Nanobody design against a STAS domain-containing protein

The target is a STAS domain-containing protein from Mycobacteriaceae.

Target sequence: MTTPLTVQTRREEDTVVLEAVGEIDASNVSRFAEALDTATSQATDKLVVDLSAVEYLDSAAINVLVPHAESLHIVANPLLLRAFQVSGLAALARIDEAARDGNH

Starting nanobody, numbered sequentially along the chain: EVQLVESGGGLVQTGGSLRLSCTASGSISNFLLMGWYRQVPGTQYELVAGIYQVGVILYEDSVKGRFTISRDNAKNTLYLQMNSLKPEDTGMYYCAGLLKIWGPPSWGQGTQVTVSS

The two are predicted to dock like this:
């Protein structure tokens, strides 16, 4: 049984966006890695990785992201910020927090 | 379960040097973050120096330029070279490592560093 994860790639004009929904762990990380490899090959500049709907990730996901870090612009669910900070990924990749819906 | 054991603490005069060692019972290459923390009496633990698995190194501002963190993966050992020591560096120094993002860190038992005037 694998942890639920949906990944899809979309193109917004000249920007490639990889969107993930759910949780990323060792049980499903190969699907995420495959999608990430494909999306980076399609991007001409930075790849946007939209993790705003990802509620959990572990070191398996971090290990997949690290080789691509300098070419990534990650949009992160605030719940993930600790993961990016303690792994050191925040020092290598552009990471922005996802906006909170209706929070002013 | 990886155990961490510190050594190298002691009493030293202001301006002196010490080298702390932290030896792990297993591979240190799997730690996401390893570091040296110190406890200033009456306060929380503070990170003195850290090294991430990805190679990024961080220092607390008050030790920058005086302390150097390094690791030897082959010996499973983390080091802290402390130069130009000041009385305010006095404290209990702990080695810590984080194996899992959401798990608890592993801690050593600590080694006392005392810097006399």
């Amino acid at each position: 049984m694998t942890t639920p994860l949906t990944v899809q790639t979309r193109r917004e004009e000249d920007t490639v966006v990889l969107e993930a929904v759910g949780e990323i762990d060792a049980s499903n990380v190969s699907r995420f890695a495959e999608a990430l490899d494909t999306a980076t090959s399609q991007a001409t500049d930075k790849l946007v990785v939209d993790l705003s709907a990802v509620e959990y990730l572990d070191s398996a996901a971090i290990n997949v992201l690290v080789p691509h870090a300098e070419s990534l612009h990650i949009v992160a669910n605030p719940l993930l910020l600790r993961a990016f900070q303690v792994s050191g990924l925040a020092a290598l990749a552009r990471i922005d927090e996802a906006a909170r819906d209706g929070n002013h | 379960e990886v155990q961490l054991v510190e050594s190298g603490g002691g009493l030293v005069q202001t301006g002196g040097s010490l080298r702390l060692s932290c030896t792990a019972s297993g591979s240190i290459s799997n730690f996401l973050l390893m570091g040296w923390y110190r406890q200033v009496p009456g306060t929380q633990y503070e990170l003195v120096a850290g090294i991430y698995q990805v190679g990024v190194i961080l220092y607390e501002d008050s030790v920058k330029g005086r302390f150097t963190i390094s690791r030897d993966n082959a010996k499973n050992t983390l080091y802290l070279q402390m130069n130009s020591l000041k009385p305010e560096d006095t404290g209990m120094y702990y080695c810590a490592g984080l194996l899992k993002i959401w798990g608890p860190p592993s801690w050593g038992q600590g080694t006392q560093v005392t810097v006399s005037s």

All structures and binding changes here are computed predictions, and none has been checked by experiment.

Problem 1. With the starting nanobody as the baseline, what follows from Tyr52Asp in CDR2 and Leu98Ser in CDR3? Solution. The pair is predicted to be very damaging. In the baseline, Tyr52 lies against target Val86, Ser87 and Gly88 and hydrogen-bonds to the Gln85 backbone, while Leu98 meets Val86. The candidate has no reliable placement. Smaller, polar side chains probably cover this patch poorly, though neither swap is isolated.

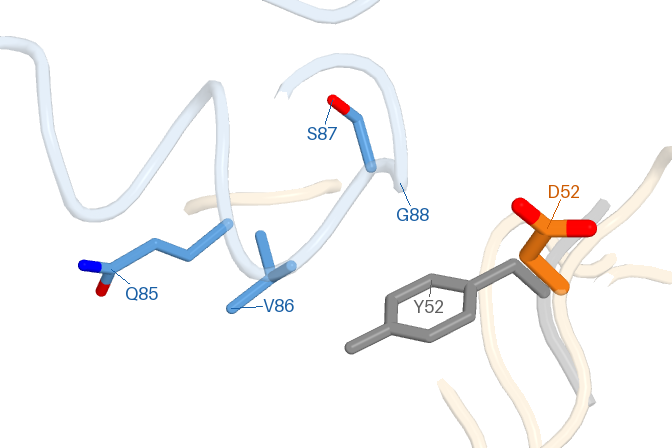
Tyr52Asp overlaid on the baseline pose near target Gln85 to Gly88, with the old side chain gray, the new one orange and target residues blue. Here and below, any dashes link polar atoms that lie close in one sampled model; a bond that most other predictions lack is treated as absent in the text.

Problem 2. How does the binder fare with Leu33Met in CDR1 and Ile101His in CDR3? Solution. The prediction is that these swaps are damaging. Leu33 only grazes target Val86, whereas Ile101 contacts Asp58, Ala83 and Val86 and makes a backbone hydrogen bond to Arg82. No dependable pose emerges. Polar histidine may suit that partly nonpolar site less well, but methionine could also contribute.

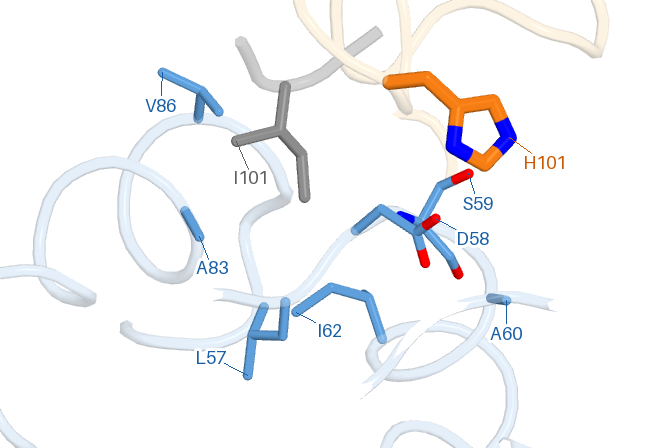
Ile101His overlaid on the baseline pose near target Asp58, Ala83 and Val86.

Problem 3. What happens when Leu33Phe accompanies Tyr52Glu? Solution. This candidate is predicted to be severely damaging to binding. Its position on the target is uncertain, so the new contacts are unknown. Glutamate puts a charge where the tyrosine ring covers target Val86 to Gly88, a plausible cost that could mask any effect of phenylalanine.

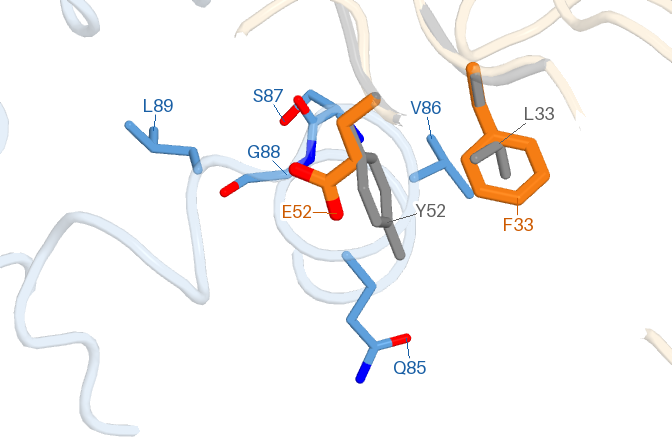
Tyr52Glu and Leu33Phe overlaid on the baseline pose near target Gln85 to Leu89.

Problem 4. What is the effect of Tyr52Leu with Ile101Tyr? Solution. A strongly damaging effect is predicted, and the complex cannot be modelled reliably. Leucine cannot reproduce a side-chain hydrogen bond to target Gln85, and tyrosine may be too bulky for the space Ile101 occupies by target Ala83 and Val86. Either could be responsible.

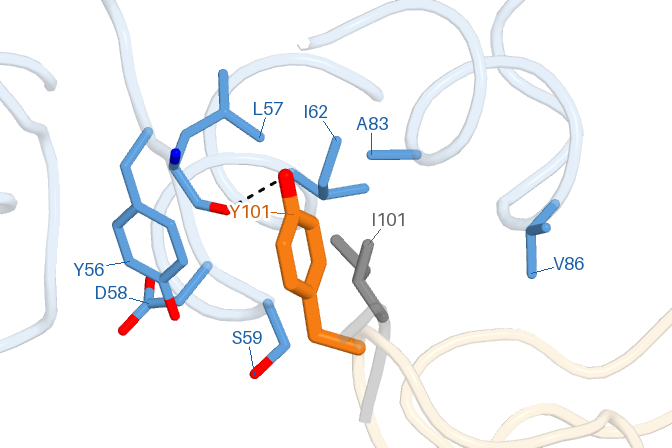
Ile101Tyr with target Asp58, Ile62, Ala83 and Val86.

Problem 5. How do Tyr52Arg and Leu98Tyr compare with the baseline? Solution. Together they are predicted to be highly damaging. Both original residues touch target Val86, and the candidate finds no trustworthy pose. A flexible, charged arginine and a larger ring at 98 may fit poorly around that nonpolar side chain.

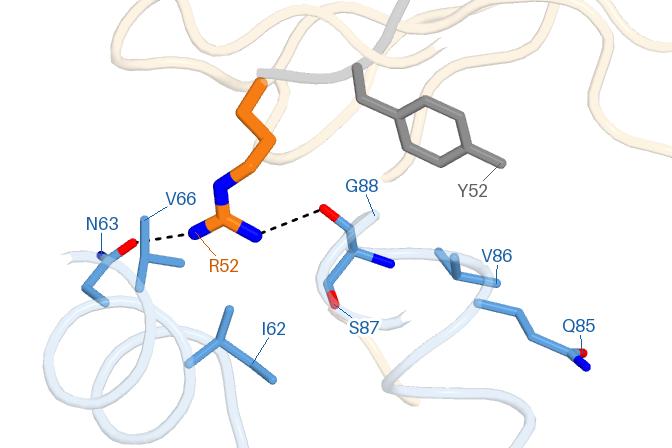
Tyr52Arg with target Val66 and Gln85 to Gly88.

Problem 6. What do Tyr52Ile and Ile101Glu do? Solution. Again the predicted result is very damaging, with the binding arrangement unresolved. Isoleucine lacks the ring and hydroxyl that Tyr52 offers target Gln85 to Gly88. Glutamate at 101 would bring a negative charge near target Asp58, so repulsion is another possible cause.

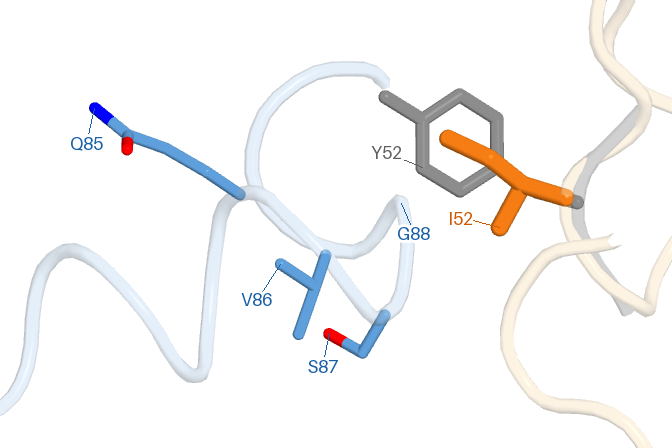
Tyr52Ile overlaid on the baseline pose near target Gln85 to Gly88.

Problem 7. What comes of Trp102Met alone, in CDR3? Solution. This swap is predicted to be severely damaging. Trp102 rests against target Tyr56, Arg82 and Ala83 and hydrogen-bonds to the Leu57 backbone. With methionine, no reliable pose remains. Since nothing else changes, the broad indole ring, with its hydrogen-bond donor, appears to be an anchor.

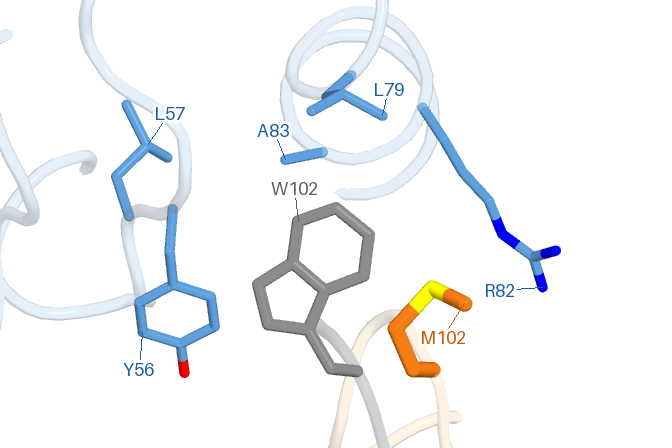
Trp102Met with target Tyr56, Leu57, Arg82 and Ala83.

Problem 8. What does Val56Ala in CDR2 do by itself? Solution. It is predicted to be damaging. Binder Val56 touches target Ala91, and the alanine candidate cannot be placed with confidence. The shorter side chain may lose that hydrophobic contact or support its own loop less well.

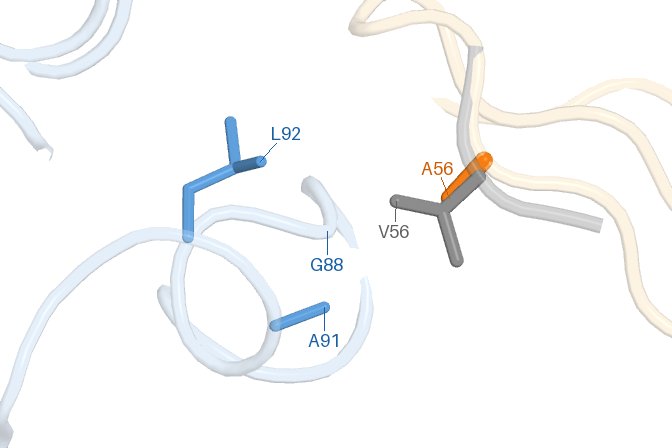
Val56Ala with target Gly88, Ala91 and Leu92.

Problem 9. What results from pairing Leu32Ile in CDR1 with Tyr52Asp? Solution. The combination is predicted to be highly damaging and yields no dependable pose. Leu32 only skims target Ser59, Val86 and Ser87, while Tyr52 engages the Gln85 to Gly88 stretch closely. Aspartate, shared with candidate 1, is the likelier cause, though it is never tested alone.

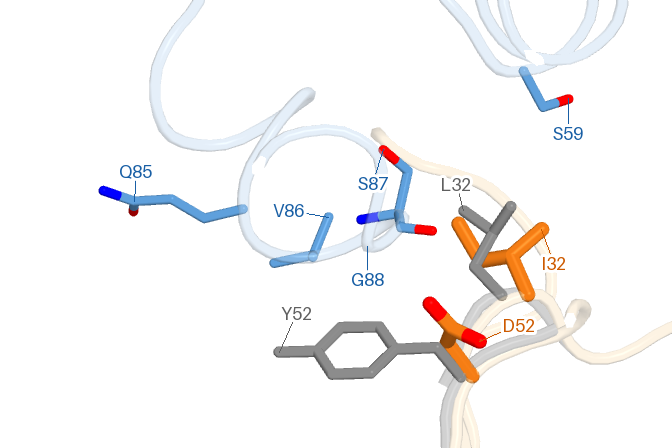
Tyr52Asp and Leu32Ile overlaid on the baseline pose near target Ser59 and Gln85 to Gly88.

Problem 10. How does Val54Trp in CDR2 fare alongside Leu98Tyr? Solution. Prediction marks the pair as damaging. Val54 sits against target Val66, Gly88 and Leu92, and Leu98 against Val86. Large rings might crowd these hydrophobic contacts, but the pose is too uncertain to show it.

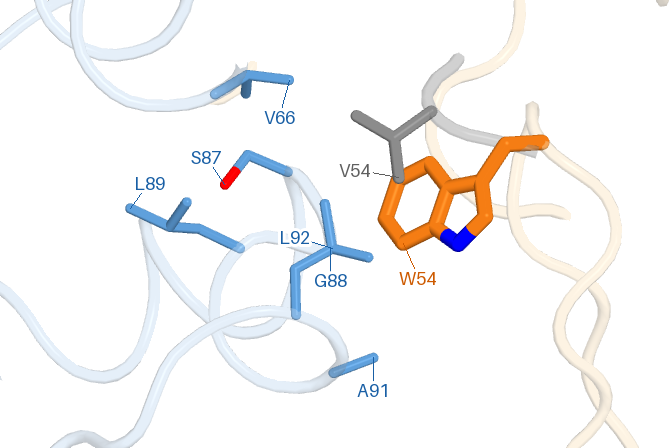
Val54Trp with target Val66, Gly88 and Leu92.

Problem 11. What follows from Leu33Phe with Ile101Leu? Solution. The pair is predicted to be strongly advantageous, and it becomes the baseline. The binder shifts on the target. Leu101 keeps contact with target Asp58 and Ala83, trades Val86 for Leu57 and Ile62, and makes its backbone hydrogen bond to Ser59 instead of Arg82. Phe33 just brushes Ser87. Elsewhere, binder Leu32 settles against Ser59 and Ile62, and Tyr52 reaches Val66 while giving up Val86 and its bond to Gln85; Val54 leaves Gly88. Leucine's different branching may allow a closer hydrophobic fit, but neither swap can take sole credit.

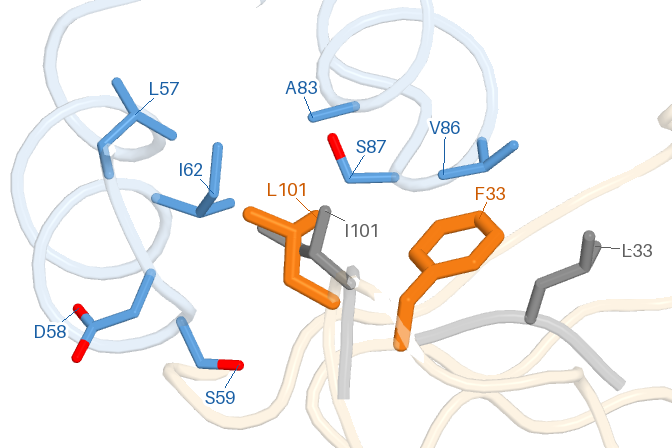
Ile101Leu and Leu33Phe with target Leu57, Asp58, Ser59, Ile62, Ala83 and Ser87.

Problem 12. On this baseline, what does Tyr52Phe do? Solution. Removing the hydroxyl is predicted to be advantageous, and the swap is carried forward. In the shifted pose, Tyr52 contacts target Val66, Ser87 and Leu92 and hydrogen-bonds to the backbone of Ser87, Gly88 and Leu89. Phe52 forgoes those bonds and nestles among Val66, Gly88, Leu89 and Leu92. Binder Phe33 now presses against Ser87 and Gly88, and binder Leu58 gains Ala91. Fitting a ring into this hydrophobic patch apparently matters more than the hydrogen bonds.

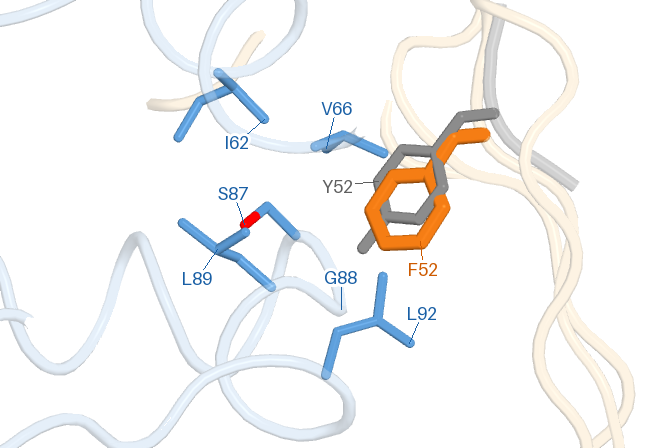
Tyr52Phe with target Val66, Ser87, Gly88, Leu89 and Leu92.

Problem 13. What is the effect of Met34Val in CDR1 with Leu58Ala in CDR2? Solution. These swaps are predicted to be advantageous, and both join the baseline. Neither methionine nor valine at 34 touches the target consistently. At binder position 58, alanine keeps leucine's contact with target Leu92 but loses Ala91. The contacts do not explain the gain.

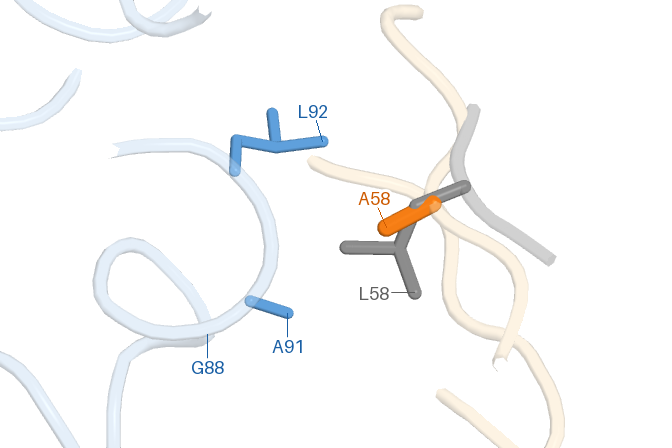
Leu58Ala with target Gly88, Ala91 and Leu92.

Problem 14. How do Leu32Ala and Phe33Tyr affect the binder? Solution. A very damaging change is predicted. Baseline Leu32 lies against target Ser59 and Ile62, and Phe33 against Ser87 and Gly88, but the candidate has no reliable placement. Alanine may be too short to reach Ile62, and the added hydroxyl at 33 may be hard to accommodate.

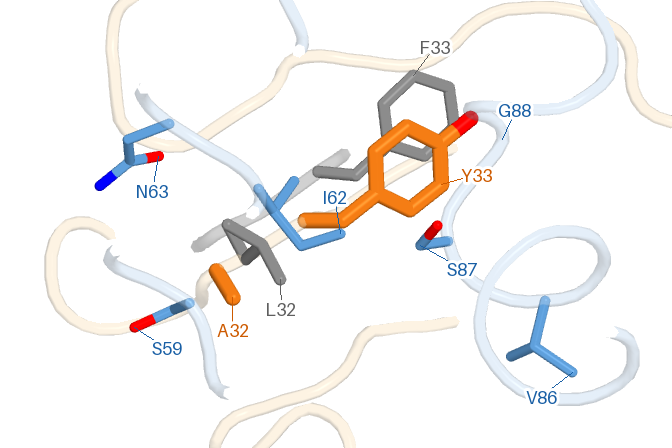
Phe33Tyr and Leu32Ala with target Ser59, Ile62, Ser87 and Gly88.

Problem 15. What about Leu32Ile with Phe33Val? Solution. This pair is predicted to be damaging. Ile32 retains target Ser59 but loses Ile62, and Val33 retains Ser87 but loses Gly88. Both new side chains branch close to the backbone and seem to lack the reach of those they replace.

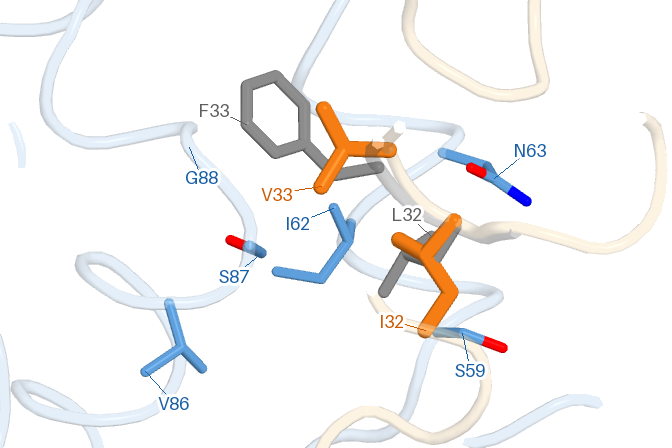
Leu32Ile and Phe33Val with target Ser59, Ile62, Ser87 and Gly88.

Problem 16. What results from Phe52Met with Trp102Phe? Solution. The swaps are predicted to be severely damaging. Met52 holds target Val66, Gly88 and Leu92 but loses Leu89. Phe102 keeps only Tyr56, giving up tryptophan's contacts with Leu80 and Ala83 and its hydrogen bond to the Leu57 backbone. Binder Leu98 also loses Ser87. Candidate 7 suggests that losing tryptophan matters, although the two effects are not separated here.

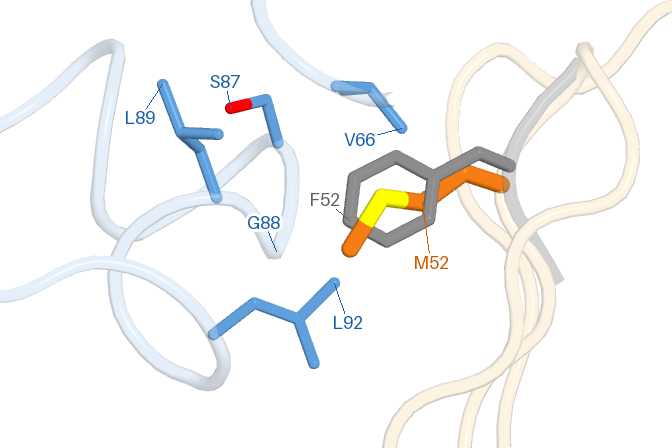
Phe52Met with target Val66, Gly88, Leu89 and Leu92.

The best design is candidate 13, predicted to bind far better than the start, with a confidently modelled interface. It carries Leu33Phe, Met34Val, Tyr52Phe, Leu58Ala and Ile101Leu.

Final sequence: EVQLVESGGGLVQTGGSLRLSCTASGSISNFLFVGWYRQVPGTQYELVAGIFQVGVIAYEDSVKGRFTISRDNAKNTLYLQMNSLKPEDTGMYYCAGLLKLWGPPSWGQGTQVTVSS

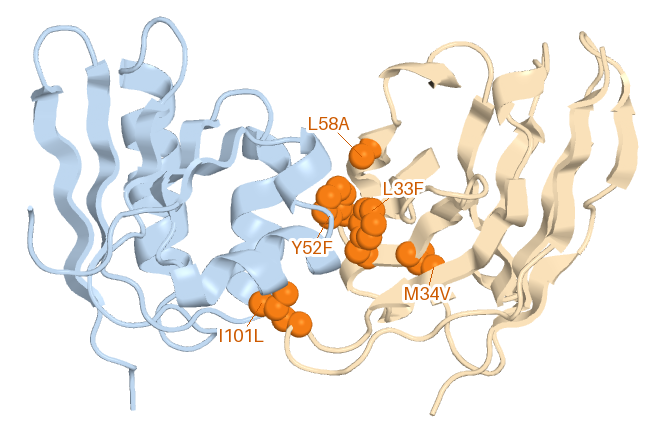
The whole final complex, with the target pale blue, the binder pale orange and side chains that differ from the start as orange spheres.

For this target, the predictions favor a mainly hydrophobic binding surface. In CDR3, they favor tryptophan at 102, spanning target Tyr56, Leu80 and Ala83 and bonding to the Leu57 backbone. Leucine at 101 fits by target Leu57, Ile62 and Ala83, and leucine at 98 by Val86 and Ser87. In CDR2, they favor phenylalanine at 52 against target Val66, Gly88, Leu89 and Leu92. Around it, binder Val54 and Val56 meet Val66, Ala58 meets Leu92, and Gln53 hydrogen-bonds to Asn63. In CDR1, they favor leucine at 32 to reach target Ile62 and phenylalanine at 33 to cover Ser87 and Gly88.

The predictions argue most directly against replacing binder Trp102 or shortening binder Val56. On the weaker evidence of paired swaps, they also disfavor charged or nonaromatic residues at 52, polar or bulky ones at 98 and 101, tryptophan at 54, and reduced reach at 32 and 33.